# Side-chain replacements in a minibinder against a Xanthomonadaceae protein

Target sequence: MITKEMMQAFFSDTRQKNIEAGESWSIDEVCRWSYFFVDEDGEALLPVAQHMESLGYTVVGITEPDGEEDPFFYLQVDKLEQHTPESLQARVEALYAIAEQFEIADYDGMNVVAA

Starting binder sequence: NNGRYVAVAIQKDGSVWARPLDPDAPGFEERLRRIIEKNLALGALVMVIIFNEKTKELTIIYFSPDDQ

Predicted complex (target, then binder):
């Protein structure tokens, strides 16, 4: 579980690295957030996709495993939204709870990029 | 140990990946090394954020593709 302290550090350091790289966007703005659910059985992810779509996420798709080192199918869902460390922590807690509710292997992580 | 880990990759295209890792999971060290190596090979900056729940200490280790 990602702690409040870790979320604050993630925002702070990502913001600073974007500035140093000359990026035109900031993690504090409305961004494209992607969230990933995983399972070794791709069909198990379909009910999760339907659930997330009902909650207002865009279902991007389910990708097949890439080699034997990573046996997981990945469900990607996207949302244009703004986060603080606190709201992202709450979001991640809810995503872990969804993974548990649907009994899939895990919520695996996230991606963020300019909207 | 009660450490919490997040591996963060800032990609060349500007996107940022964050992946929580369980240090008590089997194969943790190999999985972490692989994440670092793959992302550095793609030119990404990697930050490993570590939080010790007992001491409340936060550590960030940086891996730069130019330093490897």
């Amino acid at each position: 579980m990602i702690t409040k302290e870790m979320m604050q550090a993630f925002f702070s350091d990502t913001r600073q690295k974007n500035i140093e790289a000359g990026e035109s966007w900031s993690i504090d703005e409305v961004c494209r957030w992607s969230y990933f659910f995983v399972d070794e059985d791709g069909e198990a992810l379909l009910p999760v996709a339907q659930h997330m779509e009902s909650l207002g996420y865009t279902v991007v798709g389910i990708t097949e495993p890439d080699g034997e080192e990573d046996p997981f199918f990945y469900l990607q869902v996207d949302k244009l939204e703004q986060h603080t460390p606190e709201s992202l922590q709450a979001r991640v807690e809810a995503l872990y709870a969804i993974a548990e509710q649907f009994e899939i292997a895990d919520y695996d992580g996230m991606n963020v990029v300019a909207a | 140990n009660n450490g919490r880990y997040v591996a963060v990759a800032i990609q060349k295209d500007g996107s940022v990946w964050a992946r929580p890792l369980d240090p008590d999971a089997p194969g943790f060290e190999e999985r972490l090394r692989r994440i670092i190596e793959k992302n550095l090979a793609l030119g990404a900056l990697v930050m490993v954020i570590i939080f010790n729940e007992k001491t409340k200490e936060l550590t960030i280790i940086y891996f730069s593709p130019d330093d490897q």

The target was a regulator of ribonuclease activity B domain-containing protein from Xanthomonadaceae, and the binder was a 68-residue minibinder. Every structure and outcome described here was computed, with no experimental measurement behind it.

The site combined the target's N-terminal helix, carrying Met6, Phe10, Asp13, Thr14 and Lys17, with a strand running through Asp108 to Val113. In the starting model, the binder's second strand paired with that target strand through backbone hydrogen bonds, from binder Val16 to target Val112 and from binder Ala18 to target Met110. Side chains from the binder's sheet lay against the target helix, while arginines on the binder's helix reached target Glu69 and Asp108. Each variant was compared with the parent sequence, meaning the best design found up to that point.

Variant 1. With p.Val16Thr in the binder's second strand and p.Leu45Glu in its third, predicted affinity fell sharply. Val16 had nestled against target Phe10, Thr14, Trp25 and Val112. Threonine kept the backbone hydrogen bonds but lost the packing with Trp25 and Val112. Glu45 formed a salt bridge with target Lys17, where leucine had simply rested, and binder Arg19 gained a hydrogen bond to target Tyr74. The new polar contacts apparently could not repay the lost nonpolar ones, although this variant alone could not divide the cost between the replacements. Neither was kept.

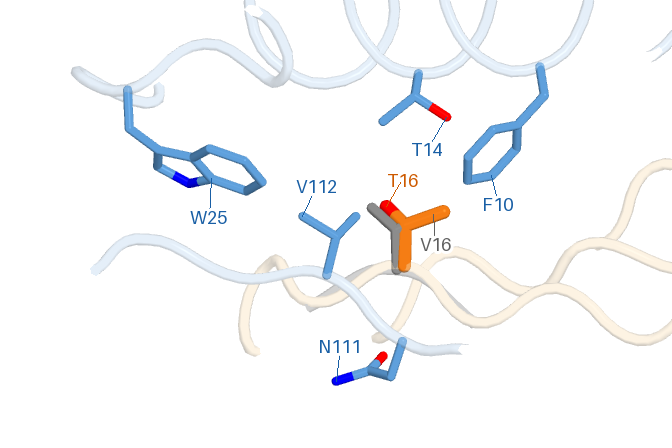
The p.Val16Thr replacement beside target Phe10, Thr14, Trp25, Asn111 and Val112, with the old side chain gray, the new one orange and target residues blue. The close-ups each come from a single predicted structure, whose polar contacts are dashed; some don't hold up in repeat predictions, and the text doesn't count them.

Variant 2. The second-strand replacement p.Ser15Lys was computed to be unfavorable and was dropped. Serine had touched target Val113, whereas lysine lay against target Asn111, and neighboring binder Val16 lost its backbone hydrogen bond to that asparagine. The longer side chain may have disturbed the fit beside the paired strands.

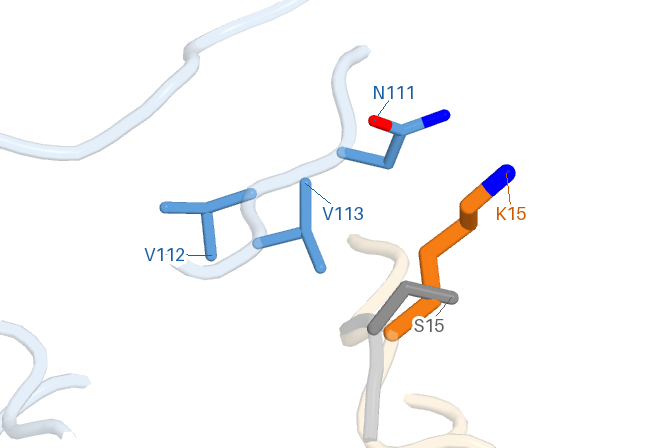
The p.Ser15Lys replacement with target Asn111, Val112 and Val113.

Variant 3. After p.Ala9Val in the first strand, predicted affinity fell, so alanine stayed. Neither residue made lasting contact with the target, but binder Val16 lost its contact with target Trp25. The effect was probably indirect, with the added bulk shifting the sheet that presented the interface residues.

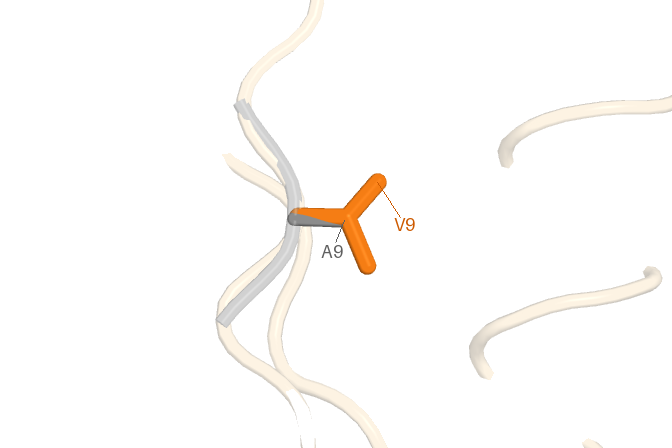
The p.Ala9Val replacement, with no target residue near enough to draw.

Variant 4. In the fourth strand, p.Tyr62Phe was computed to be strongly unfavorable. Tyrosine had hydrogen-bonded to target Asp13 and leaned on target Lys17, whereas the phenylalanine variant could not be placed reliably on the target. Because the two side chains differ only by a hydroxyl, the bond to Asp13 was probably important, though there was no dependable model to confirm it. Tyr62 was retained.

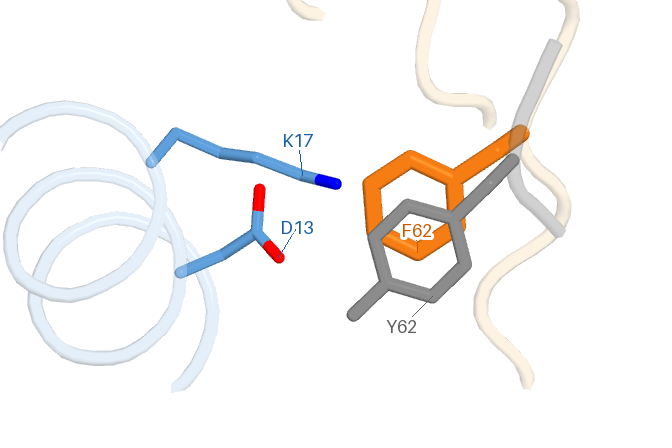
The p.Tyr62Phe replacement with target Asp13 and Lys17.

Variant 5. Introducing p.Phe51Tyr in the third strand left predicted affinity about the same. Both rings lay against target Thr3, Glu5 and Met6, near the start of the helix. The ring seemed to supply what this position needed, with the hydroxyl adding little, and the parent sequence stood.

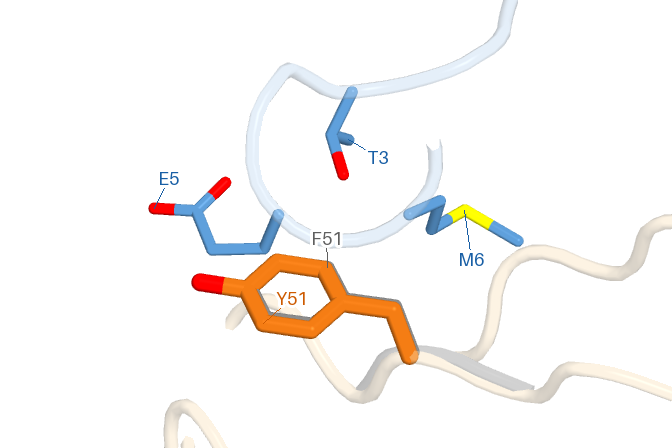
The p.Phe51Tyr replacement with target Thr3, Glu5 and Met6.

Variant 6. With p.Arg31Lys in the binder's helix, predicted affinity rose. Arginine had formed a salt bridge with target Asp108, while lysine had no persistent target partner in this model. The contacts did not explain the gain, although binder Arg19 also paired with Asp108 and may have made a second bridge dispensable. This variant became the parent sequence.

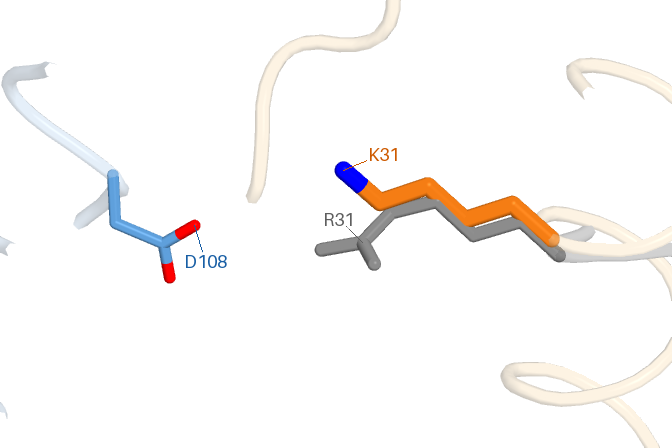
The p.Arg31Lys replacement with target Asp108.

Variant 7. The second-strand replacement p.Val16Leu made predicted affinity fall steeply and was discarded. Valine had fitted among target Phe10, Thr14, Trp25 and Val112, but leucine yielded no trustworthy arrangement of the complex. Leucine is also nonpolar, yet it is longer and branches farther from the backbone, which suggested that shape mattered here as well as hydrophobicity.

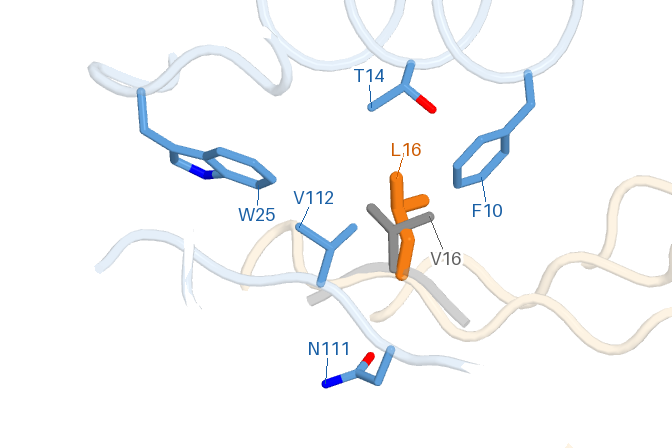
The p.Val16Leu replacement with target Phe10, Thr14, Trp25, Asn111 and Val112.

Variant 8. In the first strand, p.Tyr5Phe was computed to be roughly neutral and was not adopted. Either ring only grazed target Met6. The chemical change was the same as at position 62, but this hydroxyl had no hydrogen bond to the target to lose, a likely reason for the different outcome.

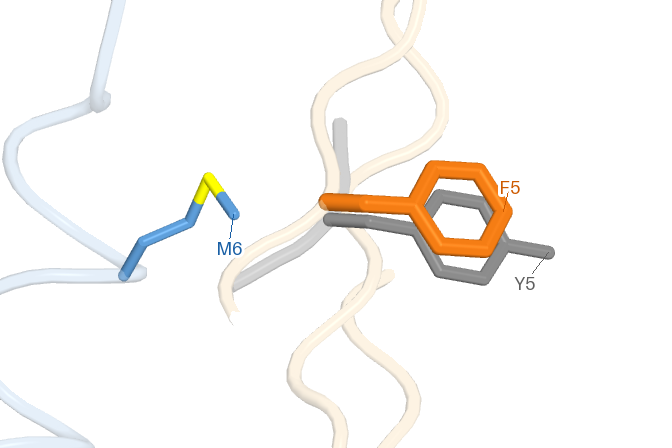
The p.Tyr5Phe replacement with target Met6.

Variant 9. When p.Val16Thr was made on its own, predicted affinity fell, and valine stayed. Threonine still touched target Phe10 and Thr14 and kept the backbone pairing with Val112. It lost the packing against Trp25 and Val112, along with the hydrogen bond to Asn111. Threonine resembles valine in shape but trades a methyl for a hydroxyl, which probably suited this largely nonpolar pocket poorly. The milder fall than in variant 1 hinted that p.Leu45Glu had carried its own cost, although the parent sequences differed.

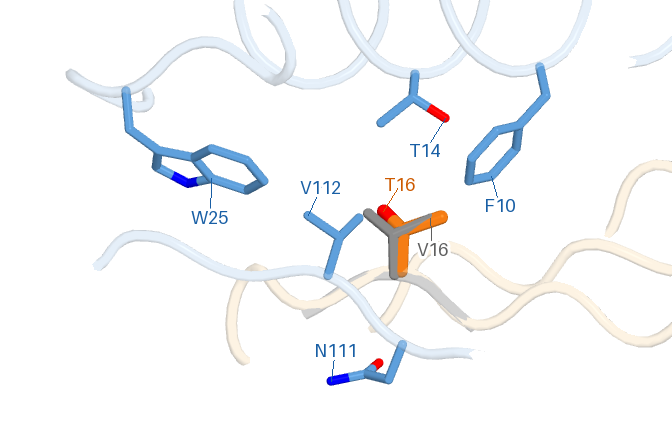
The p.Val16Thr replacement with target Phe10, Thr14, Trp25, Asn111 and Val112.

Variant 10. Combining p.Arg4Met in the first strand with p.Arg34Glu in the helix left predicted affinity essentially level. Met4 kept arginine's contacts with target Met1 and Met6 and added Ile2, while binder Leu58 gained contact with target Glu5. Glu34 gave up the salt bridge to target Glu69, as expected for a charge reversal. A gain may have offset a loss, or both changes may have mattered little. Neither was carried forward.

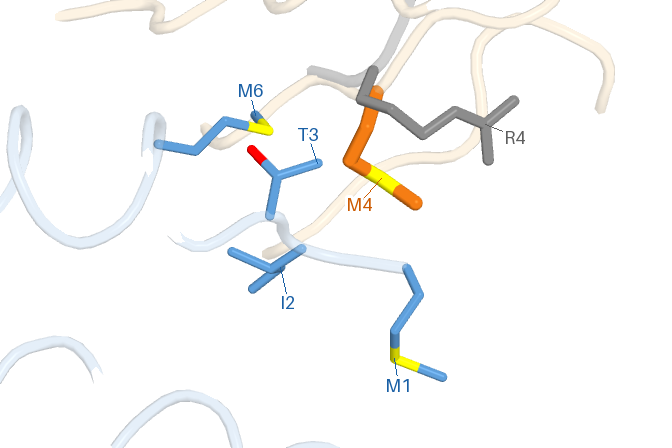
The p.Arg4Met replacement with target Met1, Ile2, Thr3 and Met6.

Variant 11. In the second strand, p.Ala18Ile was computed to be unfavorable and was set aside. Like alanine, isoleucine touched target Phe10 and Met110 and paired with the Met110 backbone. Elsewhere, binder Leu58 picked up target Glu5. The contacts offered no clear cause, but isoleucine reached no new partner, and its bulk close to the backbone may have crowded its surroundings.

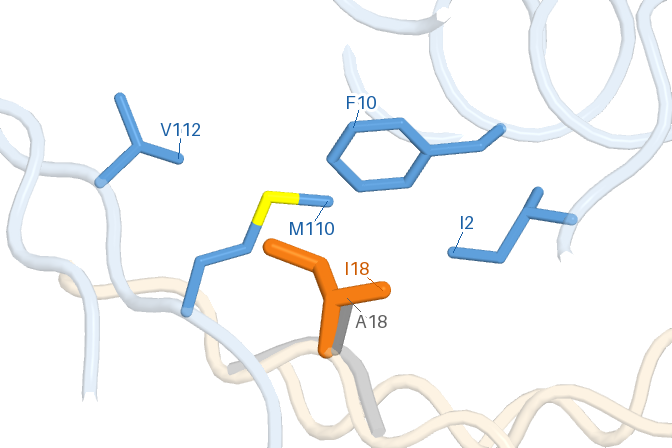
The p.Ala18Ile replacement with target Ile2, Phe10, Met110 and Val112.

Variant 12. With p.Val16Gly and p.Arg19Asn, both in the second strand, predicted affinity fell sharply, and the pair was rejected. No binding geometry could be assigned with confidence. Glycine removed the side chain that had filled the space by target Phe10 and Trp25, and it tends to loosen strands. Asparagine removed the charge that had paired with target Asp108. Either or both could have been responsible.

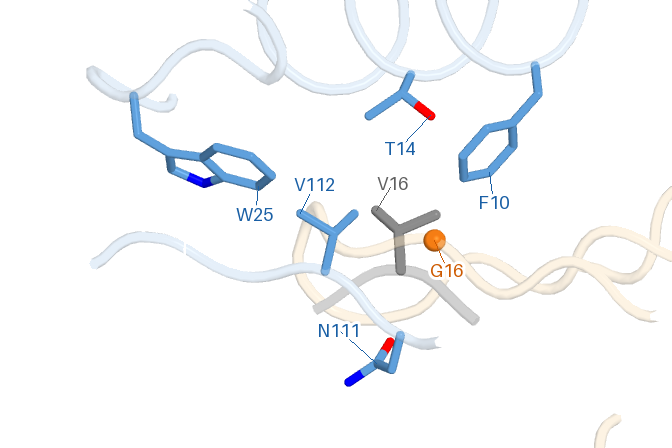
The p.Val16Gly replacement with target Phe10, Thr14, Trp25, Asn111 and Val112.

Variant 13. The fourth-strand replacement p.Ile60His made no clear difference to predicted affinity, and the parent sequence stood. Isoleucine had only brushed target Ala9 and Asp13, whereas histidine hydrogen-bonded to Asp13. However, binder Val16 lost its bond to target Asn111 and its packing with Val112, and binder Ile49 lost contact with target Met6. These losses may have canceled the benefit of the new bond.

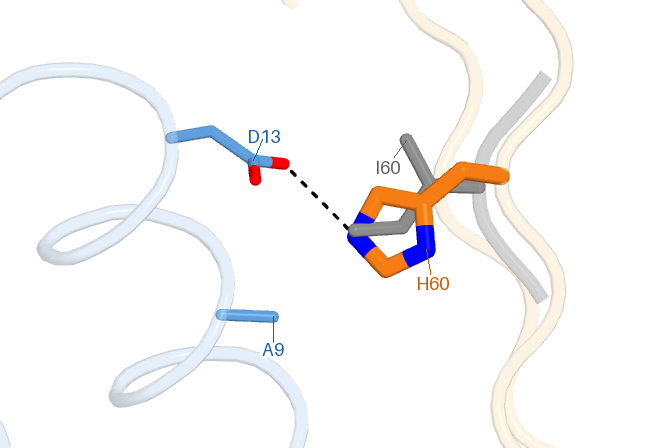
The p.Ile60His replacement with target Ala9 and Asp13.

Variant 14. After p.Ile10Tyr in the first strand, predicted affinity rose sharply. Isoleucine had rested only on target Lys17. Tyrosine lay along Asp13, Thr14 and Lys17 and hydrogen-bonded to Asp13 and Thr14, including the latter's backbone. A broad ring with a polar tip appeared well matched to this polar stretch of helix. Binder Lys31 also gained a salt bridge to target Asp108, and binder Tyr62 settled against Asp13. Meanwhile, binder Arg4 lost contact with target Met6, and binder Val16 lost its packing with target Thr14 and its bond to Asn111. Tyr10 joined Lys31 in the parent sequence.

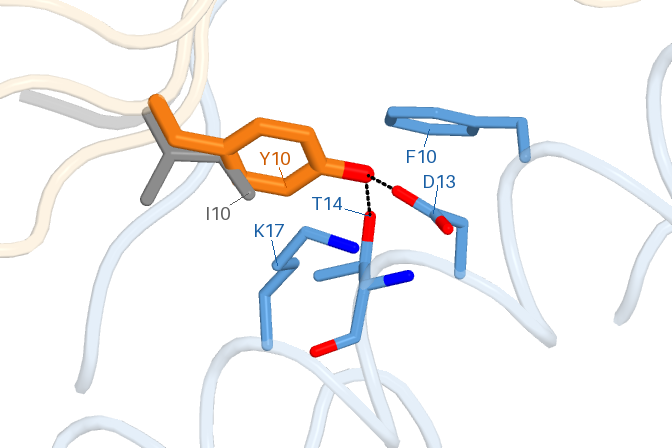
The p.Ile10Tyr replacement with target Phe10, Asp13, Thr14 and Lys17.

Variant 15. In the second strand, p.Pro20Ile was computed to be unfavorable, so proline remained. Isoleucine kept proline's contacts with target Ile2 and Tyr96 and added Val92, Tyr107 and Gly109, plus a backbone hydrogen bond with Asp108. Binder Val6, however, lost its contact with target Ile2. The richer contacts did not account for the outcome. One possibility was that proline's rigid ring held the strand in a useful conformation.

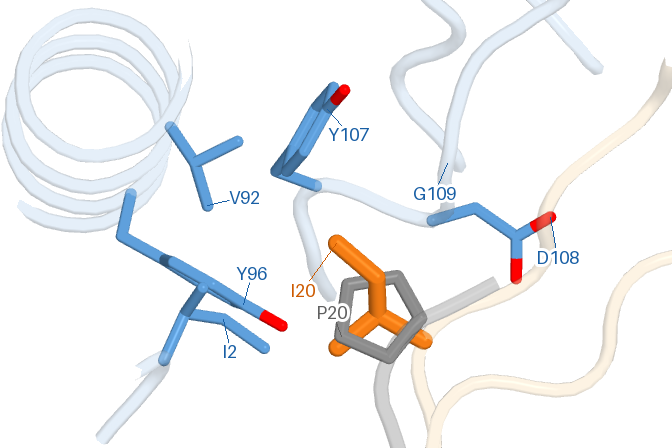
The p.Pro20Ile replacement with target Ile2, Val92, Tyr96, Tyr107, Asp108 and Gly109.

Variant 16. Combining p.Val6Ala in the first strand with p.Ala18Leu in the second was computed to be favorable. Leu18 preserved the contacts with target Phe10 and Met110, including the backbone pairing, and extended to Ile2 and Met7. The smaller Ala6 kept target Ile2 but no longer reached Met6. Elsewhere, binder Arg4, Trp17 and Tyr62 gained interactions with target Met6, Met110 and Lys17, respectively. Binder Tyr10 lost a hydrogen bond to target Thr14, and binder Val16 and Ile49 lost packing with target Val112 and Ala9, respectively. Leucine's shape may have fitted where isoleucine's had not, or Ala6 may have made room for it. Neither replacement was tested alone, and both entered the parent sequence.

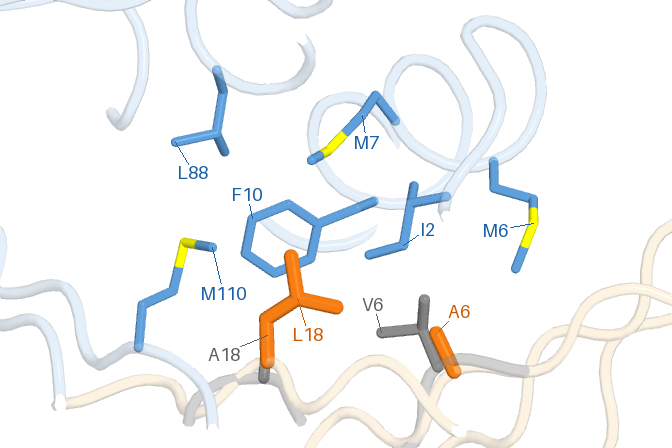
The p.Ala18Leu and p.Val6Ala replacements with target Ile2, Met6, Met7, Phe10, Leu88 and Met110.

Variant 17. With p.Arg34Lys in the binder's helix, predicted affinity hardly moved, and arginine was kept. The salt bridge to target Glu69 gave way to a glancing contact. Binder Ala6 and Pro20 both lost contact with target Ile2, and Pro20 also parted from target Tyr96. Together with variant 10, this suggested that the bridge to Glu69 contributed little.

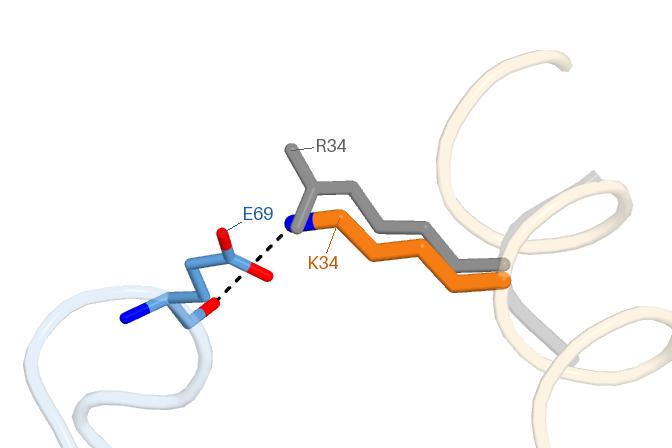
The p.Arg34Lys replacement with target Glu69.

The best design overall was variant 16, which carried p.Val6Ala, p.Ile10Tyr, p.Ala18Leu and p.Arg31Lys. Its predicted affinity was far above that of the starting binder, and its interface was modelled with confidence.

Final binder sequence: NNGRYAAVAYQKDGSVWLRPLDPDAPGFEEKLRRIIEKNLALGALVMVIIFNEKTKELTIIYFSPDDQ

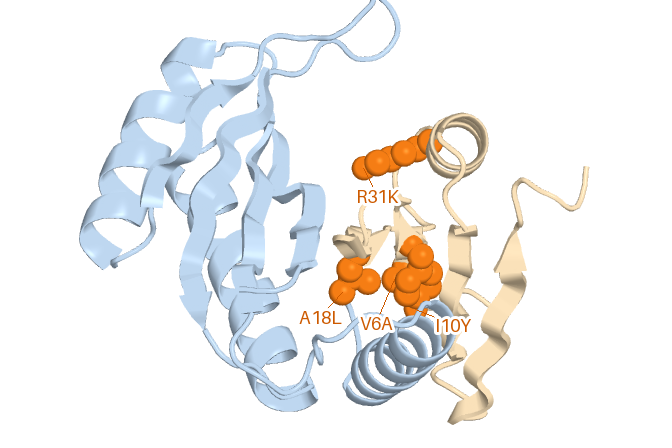
The whole final complex, with the target pale blue, the binder pale orange and the side chains that differ from the start shown as orange spheres.

Against this target, the predictions favored a binder whose second strand paired with target Met110 and Val112 while nonpolar side chains enclosed target Phe10. Binder position 16 did best with valine. Position 18 did best with leucine reaching toward target Ile2 and Met7, accompanied by alanine at position 6. Facing target Asp13 and Lys17, the predictions favored tyrosines at binder positions 10 and 62, each offering a ring for packing and a hydroxyl for hydrogen bonding. They also preferred lysine to arginine at position 31 and tolerated conservative changes at positions 5, 34 and 51.

The predictions disfavored a polar or longer side chain at binder position 16, loss of the hydroxyl at 62, and isoleucine at 18 with Val6 still present. They also went against valine at 9, lysine at 15 and isoleucine in place of Pro20, even though that isoleucine touched more of the target.